Q: How does a small protein cover a broad patch of aromatic and aliphatic side chains while accommodating the arginines around it? The target is a bacterial AMP-dependent synthetase/ligase domain-containing protein: MPLPGVTPFPPEFAARYRARGYWEDRPLIAHFLDVFDAYADRVAVVDDEGSYTYAQLAAASERVALNLLDLGLRPADRVVVQLPNTRRFASLYFALQRIGAIPIMALPSHRYRELRQFTGLSGAVAAAAPARTKDADFGELHRRVRADHPHLRLSILQGGHPGPAEGCISLEALHEREPSGHTAADLERIVRL

The starting minibinder has 63 residues: SFLVVLIFLIPSDDDDEEKRRYFVIFHFINPKGFYMFFVIVDKKDIKEVIDDGRDLAEELSSS

The two are predicted to dock like this:
């Protein structure tokens, strides 16, 4: 059964992909969990500051997923994601998949107009971005968007104040906090949904 | 309408680049809705699959 907000493919398109062997019936996260386990020691992600093996990516995504549940995110919640391509983007992306949340992807160049539009169209409850860039303060931009769309209640800011405070938490804090309200069993239950 | 595609390599021991497999994950949003779907493809088919996904996104936008 598809998650809320996911539209079924047109039958012709699905049939074409199945005929070519592209289509899989399992959810994306189930495939990735198999990869994490099967290739645990291999390097999965490299950025300017370091790397994750697949084991490290699995562990980071689990910790972030549990912390997001503690912060009140639930299956089918939408999250606008506007992050550079780093290790912590990857672990957040898979954390969202593990809790059944839906990433609404945005470009690094997008600002208030696009963020307002995407937040409004999707009903996103959270947004992730760099805290600051050369030309923007994303904490401020998210507060402006929240004035139009009060359902946007959480800002996840790379390089921001650790939090949680005033609707903000840093991306780094999500990777470092000890989760307390949920367990790996809760994540397993969500994957079965 | 707006489309973002993420591509992730699936590790293997096979050295043939054309047989390397990838997750290709489509993220699409317009006034009618938001969509996420994925396919698993060999490297040789990535361009065709992305082109098909882009055409689908255009169809969903124009209806």
């Amino acid at each position: 059964m598809p998650l809320p907000g996911v539209t079924p493919f047109p039958p012709e398109f699905a049939a074409r992909y199945r005929a070519r062997g592209y289509w899989e019936d399992r959810p994306l996260i189930a495939h990735f969990l198999d990869v994490f386990d099967a290739y645990a020691d291999r390097v999965a992600v490299v950025d300017d500051e370091g790397s994750y093996t697949y084991a490290q990516l699995a562990a980071a995504s689990e910790r972030v997923a549990l912390n997001l549940l503690d912060l009140g995110l639930r299956p089918a919640d939408r999250v606008v994601v506007q992050l550079p391509n780093t290790r912590r983007f990857a672990s957040l992306y898979f954390a969202l998949q593990r809790i059944g949340a839906i990433p609404i992807m945005a470009l690094p160049s997008h600002r208030y107009r696009e963020l307002r539009q995407f937040t409004g169209l999707s009903g996103a409850v959270a947004a992730a971005a760099p805290a600051r860039t050369k030309d923007a303060d994303f904490g401020e931009l998210h507060r402006r968007v929240r004035a139009d769309h009060p359902h946007l209640r959480l800002s996840i800011l790379q390089g921001g104040h650790p939090g949680p405070a005033e609707g903000c938490i840093s991306l780094e804090a999500l990777h470092e906090r000890e989760p307390s309200g949920h367990t790996a069993a809760d994540l397993e239950r969500i994957v079965r949904l | 309408s707006f489309l973002v595609v993420l591509i992730f390599l699936i590790p293997s021991d096979d050295d043939d680049e054309e047989k390397r497999r990838y997750f290709v994950i489509f993220h699409f949003i317009n006034p009618k809705g938001f969509y996420m779907f994925f396919v698993i493809v060999d490297k040789k088919d990535i361009k065709e699959v992305i082109d098909d996904g882009r055409d689908l996104a255009e169809e969903l936008s124009s209806s």

A: It lays three strands across the hydrophobic surface, while a loop and a helix bring acidic residues to the arginines. Every structure and binding outcome here comes from prediction, and nothing is measured.

Q: What does p.Phe38His + p.Leu56Ile do to the binder?

A: Binder Phe38, on the third strand, touches target Pro27, Leu28 and His31; helix residue Leu56 meets target Phe9, Pro10 and Phe13. The candidate is predicted to bind better and becomes the reference, on which further edits build. His38 keeps Leu28 and makes a backbone hydrogen bond with target Trp23, Ile56 adds target Tyr17, and binder Asp52 gains polar bonds to target Arg16 and Tyr17. The helix may sit more snugly, though neither edit can take sole credit.

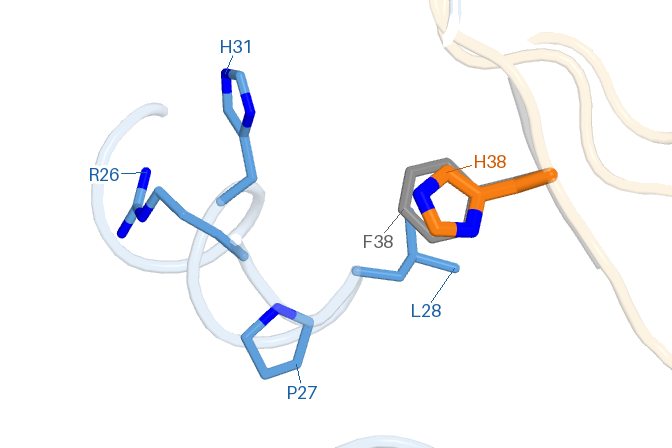
p.Phe38His, with the old side chain gray, the new one orange, and target Pro27, Leu28 and His31 blue. Throughout, dashed lines are the polar contacts of just the one model drawn; some don't hold up in repeat predictions, and the text doesn't count them.

Q: And p.Phe23Ala?

A: Binder Phe23, on the second strand, lies against target Leu28, His31 and Phe32. The calculation favors the edit, making this the reference. Ala23 touches only Phe32, and binder Pro11 loses a backbone hydrogen bond to target Tyr39. These losses don't explain the gain; perhaps the ring crowds the interface.

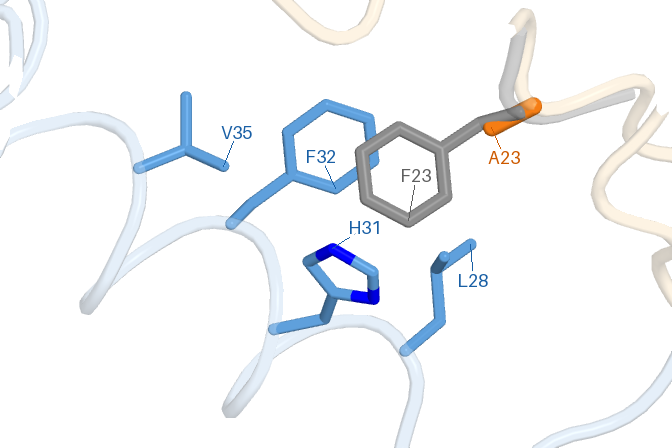
p.Phe23Ala beside target Leu28, His31, Phe32 and Val35.

Q: What about p.Met36Gln + p.Asp45Glu?

A: Binder Met36, on the third strand, contacts target Met1, Gln97 and Pro103; helix residue Asp45 hydrogen-bonds to target Tyr22. The pair is predicted to be neutral and is not kept. Gln36 trades packing for a hydrogen bond to Gln97, while Glu45 touches Tyr22 without bonding, so gains and losses may cancel.

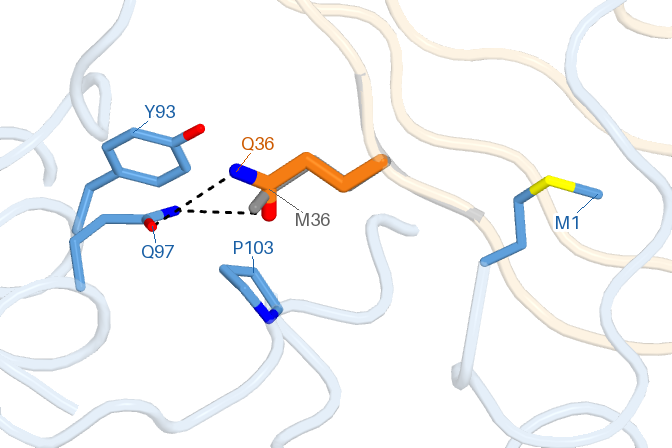
p.Met36Gln among target Met1, Gln97 and Pro103.

Q: How does p.Asp13Glu + p.Ile29Leu fare?

A: Binder loop residue Asp13 hydrogen-bonds to target Tyr39, and second-strand Ile29 meets target Phe118 and Leu121. Predicted binding is similar, so the reference stays. Glu13 makes a backbone hydrogen bond to target Arg42 instead, and Leu29 keeps the same partners, plausibly because both edits preserve side-chain character.

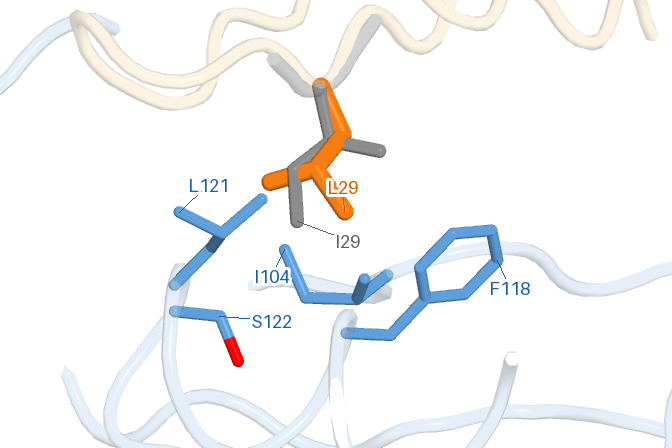
p.Ile29Leu near target Phe118 and Leu121.

Q: And p.Pro31Gly + p.Ile56Glu?

A: Binder Pro31, in a loop, grazes target Leu121, while Ile56 rests among target Phe9, Pro10, Phe13 and Tyr17. This candidate is predicted to bind worse and is dropped. Glu56 keeps only Phe13 and forms a salt bridge with target Arg16, which binder Asp52 loses. Charge probably suits this hydrophobic cluster poorly, although glycine may also loosen the loop.

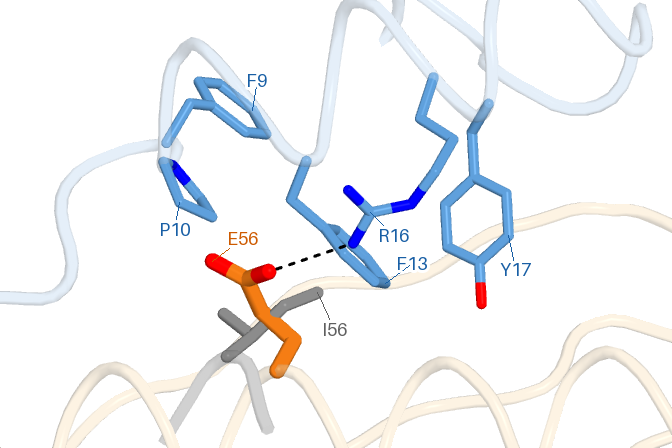
p.Ile56Glu with target Phe9, Pro10, Phe13, Arg16 and Tyr17.

Q: What happens with p.Phe8Leu?

A: Binder Phe8, on the first strand, sits among target Phe32, Tyr93 and Phe94. The edit is predicted to be neutral, leaving the reference unchanged. Leu8 loses Tyr93 but reaches both phenylalanines, suggesting that an aromatic ring is optional here.

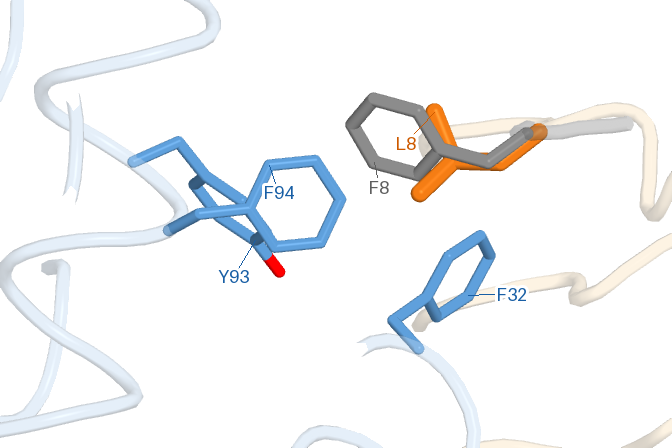
p.Phe8Leu among target Phe32, Tyr93 and Phe94.

Q: And p.Phe2Met + p.Phe8Ile?

A: Binder Phe2, on the same strand as Phe8, contacts target Leu107, His110 and Phe118. The calculation shows no clear preference, so the reference stands. Met2 keeps those partners, while Ile8 retains only target Phe32. Other hydrophobic side chains apparently suffice.

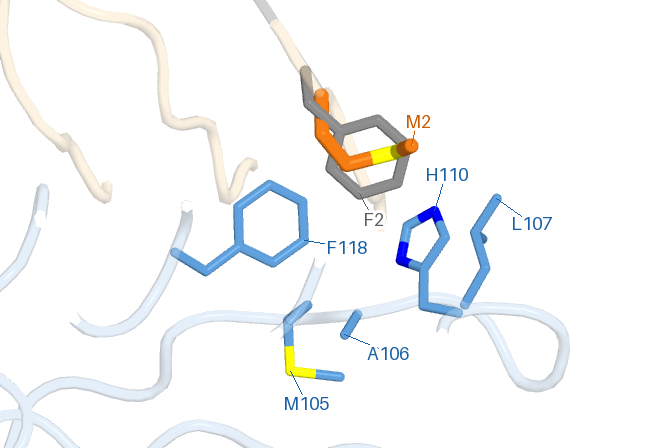
p.Phe2Met beside target Leu107, His110 and Phe118.

Q: What does p.Leu9Met do?

A: Binder Leu9, on the first strand, only brushes target Phe32 and Tyr54. The edit is predicted to be neutral and is left out. Met9 is equally peripheral, which probably explains why.

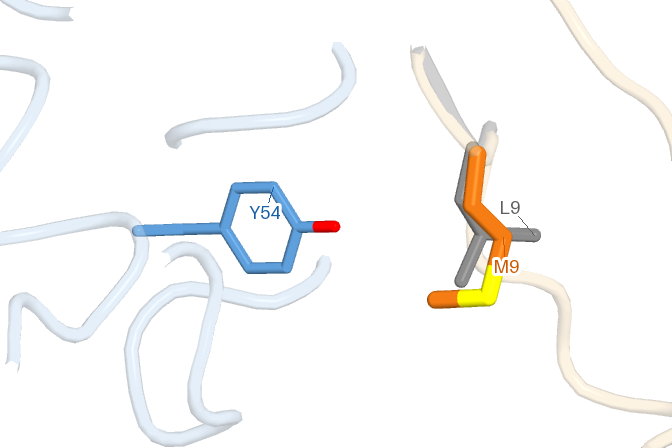
p.Leu9Met near target Tyr54.

Q: How about p.Val39Ala?

A: Binder Val39, on the third strand, touches target Tyr17 and Tyr22. Predicted binding hardly changes, and valine stays. Ala39 keeps only Tyr22, and binder Asp45 loses its hold on that ring, so these contacts seem dispensable.

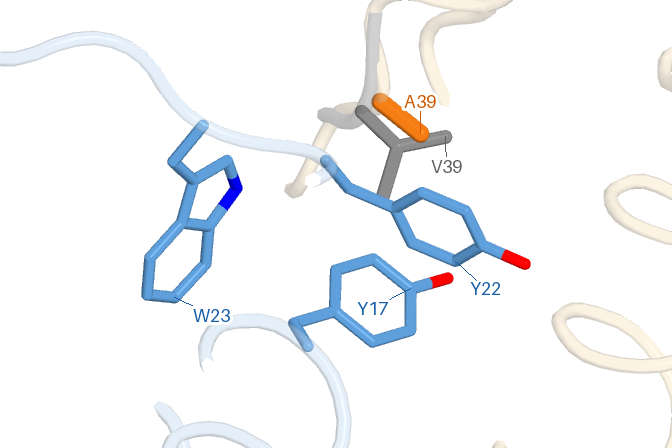
p.Val39Ala beside target Tyr17, Tyr22 and Trp23.

Q: And p.Val41Leu + p.Asp45Lys?

A: Binder Val41, on the third strand, and Asp45 both contact target Tyr22. The pair is disfavored by the calculation and discarded. Both replacements still touch Tyr22, but the hydrogen bond to it disappears, as do the bonds from binder His38 and Asp52 to target Trp23 and Arg16. Added bulk or reversed charge may shift this region; their effects aren't separated.

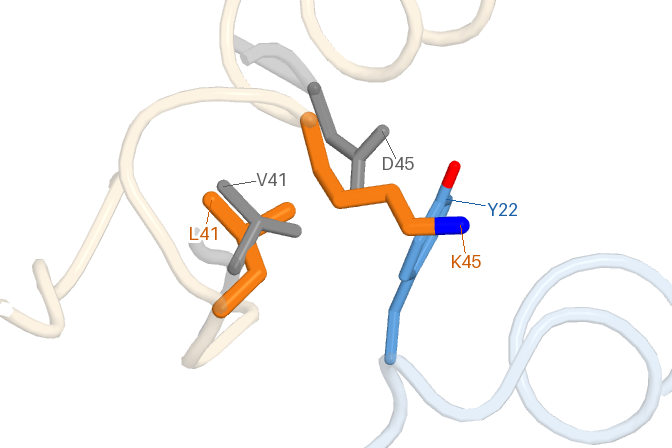
p.Val41Leu + p.Asp45Lys around target Tyr22.

Q: What comes of p.Ile25Val?

A: Binder Ile25, on the second strand, meets target Leu28 and Tyr93. The prediction is neutral, so the reference holds. The shorter Val25 loses Tyr93, and binder His38 loses its bond to target Trp23. A new hydrogen bond from binder Tyr35 to target Thr7 may compensate.

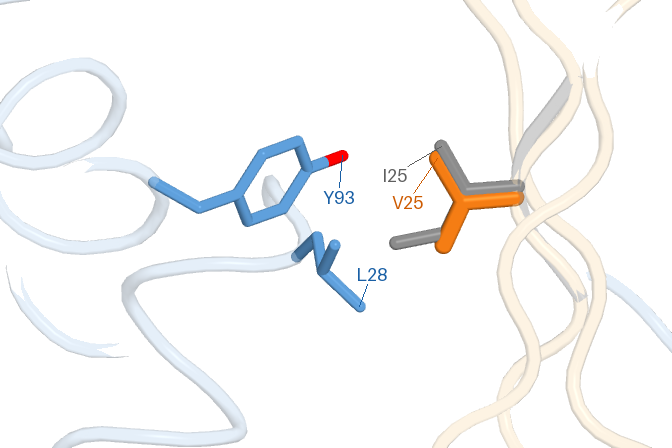
p.Ile25Val with target Leu28 and Tyr93.

Q: And p.Phe2His + p.Asn30Gly?

A: Binder Phe2 lies against target Leu107, His110 and Phe118; second-strand Asn30 skims target Leu121. The combination is predicted to be deleterious and is rejected. His2 keeps its neighbors and hydrogen-bonds to the backbone of target Met105, but Gly30 has no lasting contact and binder Ile29 loses Leu121. Either histidine's polarity or glycine's poor strand-forming tendency could be responsible.

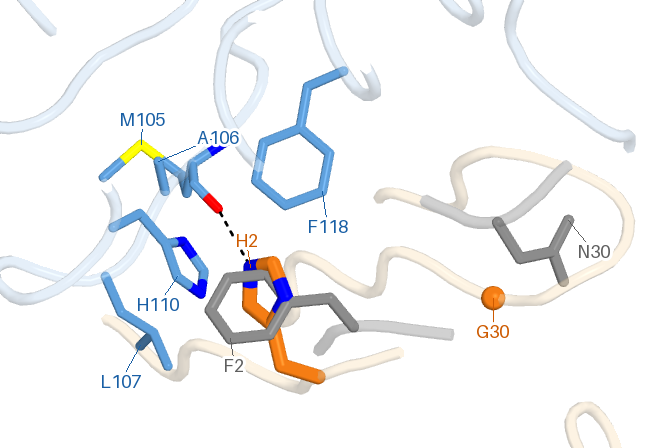
p.Phe2His + p.Asn30Gly, with target Met105, Leu107, His110 and Phe118.

Q: What about p.Phe2Met alone?

A: Binder Phe2 again starts against target Leu107, His110 and Phe118. The edit is predicted to be neutral and is not adopted. Met2 reaches the same residues, so a flexible nonpolar chain seems able to replace the ring.

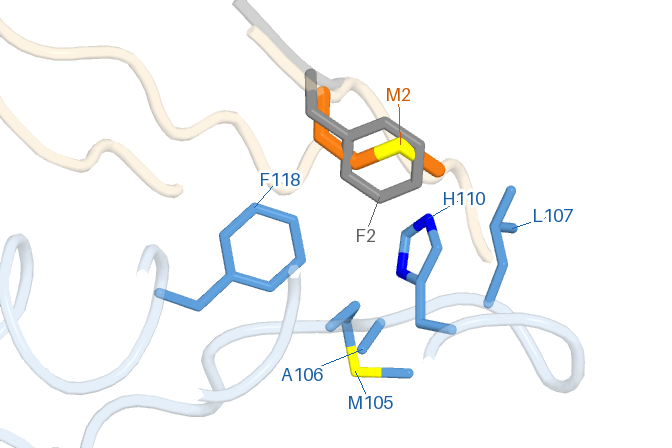
p.Phe2Met facing target Leu107, His110 and Phe118.

Q: And p.Ile40Leu?

A: Binder Ile40, on the third strand, touches target Glu24 and His31 and pairs backbone to backbone with target Tyr22. Computed binding is comparable, and isoleucine remains. Leu40 loses His31 but preserves the backbone hydrogen bond, which may matter more than side-chain branching.

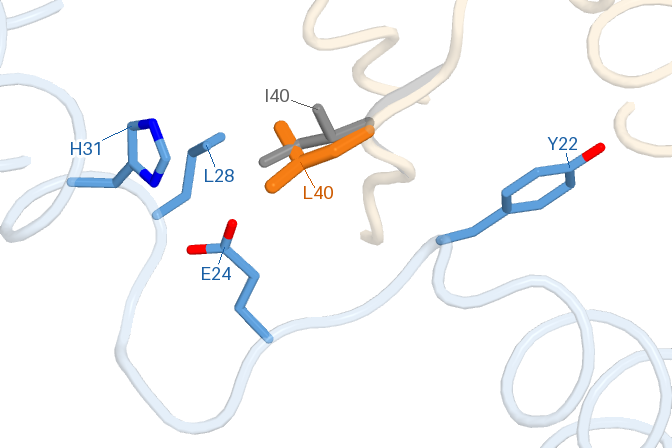
p.Ile40Leu near target Tyr22, Glu24 and His31.

Q: How does p.Asn30Gln + p.Val39Glu fare?

A: Binder Asn30 scarcely reaches target Leu121, while Val39 leans on target Tyr17 and Tyr22. The candidate is predicted to bind worse and is set aside. Gln30 stays marginal. Glu39 hydrogen-bonds to the backbone of target Trp23, but binder His38 and Ile40 lose their backbone bonds to the target. The carboxylate may disturb that pairing, though it isn't tested alone.

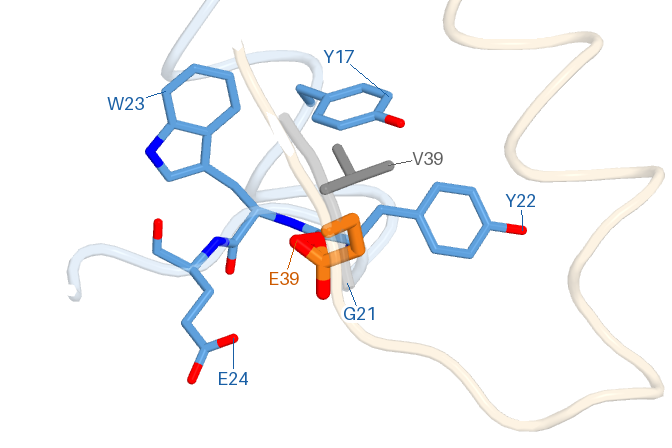
p.Val39Glu among target Tyr17, Tyr22 and Trp23.

Q: And p.Glu48Ser?

A: Binder Glu48, on the helix, forms salt bridges with target Arg16 and Arg20. The edit is predicted to be neutral, so the reference stays. Ser48 makes no persistent contact; competition from water may leave those bridges worth little.

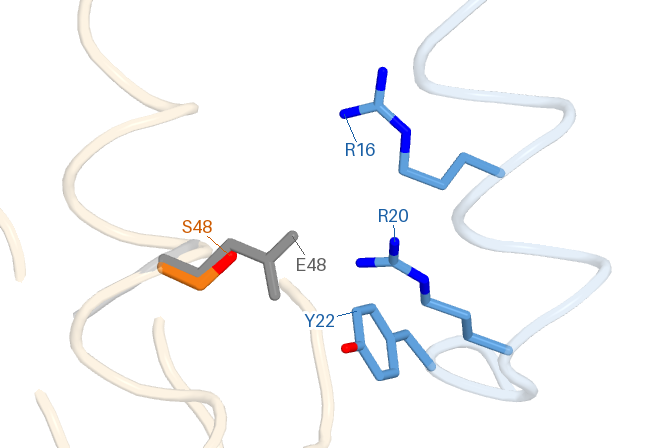
p.Glu48Ser near target Arg16 and Arg20.

Q: What does p.Asp13Asn do?

A: Binder Asp13 hydrogen-bonds from its loop to target Tyr39. The calculation rates the candidate about level, and it is not retained. Asn13 bonds to target Arg42 instead, suggesting that this position needs no negative charge.

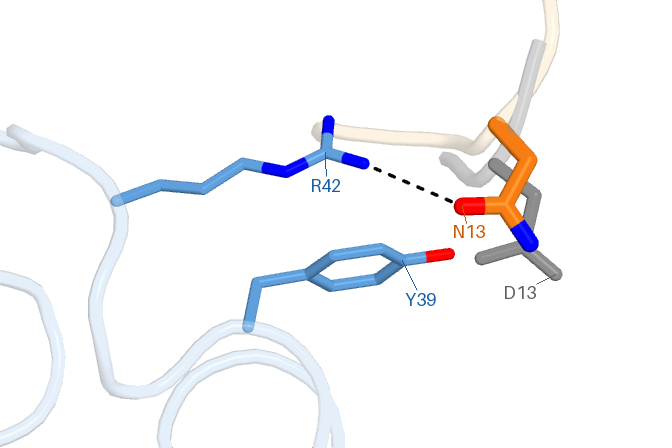
p.Asp13Asn beside target Tyr39 and Arg42.

Q: And p.Val4Thr?

A: Binder Val4, on the first strand, rests on target Met105. The edit is predicted to be neutral and is not carried forward. Thr4 keeps the contact, probably because its branched shape resembles valine's.

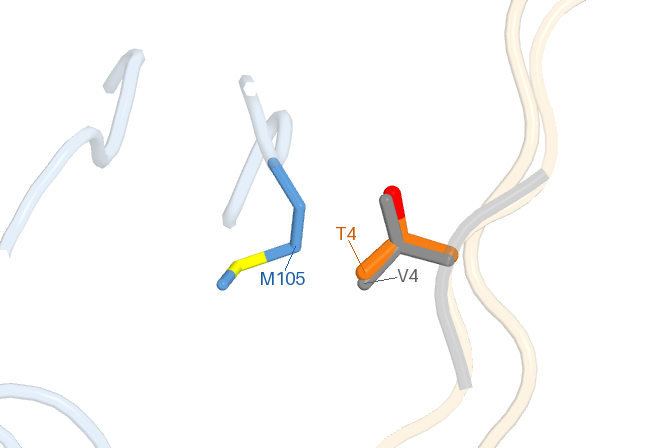
p.Val4Thr against target Met105.

Q: Which design comes out best overall?

A: The one carrying p.Phe23Ala + p.Phe38His + p.Leu56Ile, which has a confidently modelled interface and is predicted to bind better than the start: SFLVVLIFLIPSDDDDEEKRRYAVIFHFINPKGFYMFHVIVDKKDIKEVIDDGRDIAEELSSS

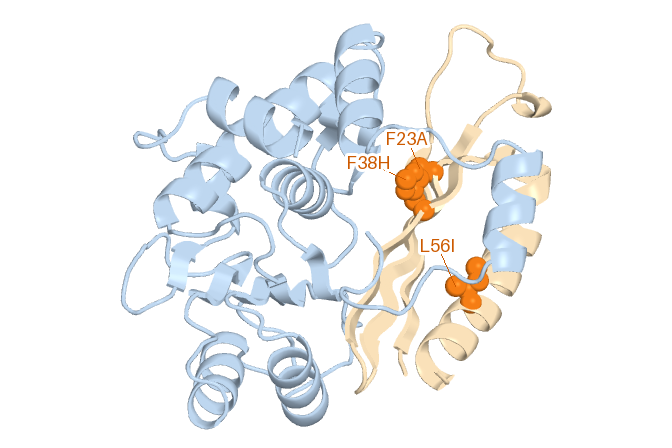
The final complex, with the target pale blue, the binder pale orange and the changed side chains as orange spheres.

Q: What does this target want from a binder?

A: The predictions favor a largely hydrophobic sheet, with binder positions 2, 6, 8, 25, 29 and 34 covering the target's nonpolar surface and binder His27 hydrogen-bonding to target Tyr93. Positions 2, 8, 25 and 29 accept other nonpolar side chains; 6, 27 and 34 are untested. More bulk is not always better, since alanine is preferred to phenylalanine at 23.

They also favor binder His38 together with Ile56, a combination in which the third strand makes backbone bonds with target Tyr22 and Trp23 and the helix covers target Phe9, Phe13 and Tyr17. The charges at binder 13 and 48 appear optional. The calculation argues against glutamate at binder 39 or 56, Leu41 with Lys45, His2 with Gly30, and possibly Gly31, though each of these warnings rests on paired edits.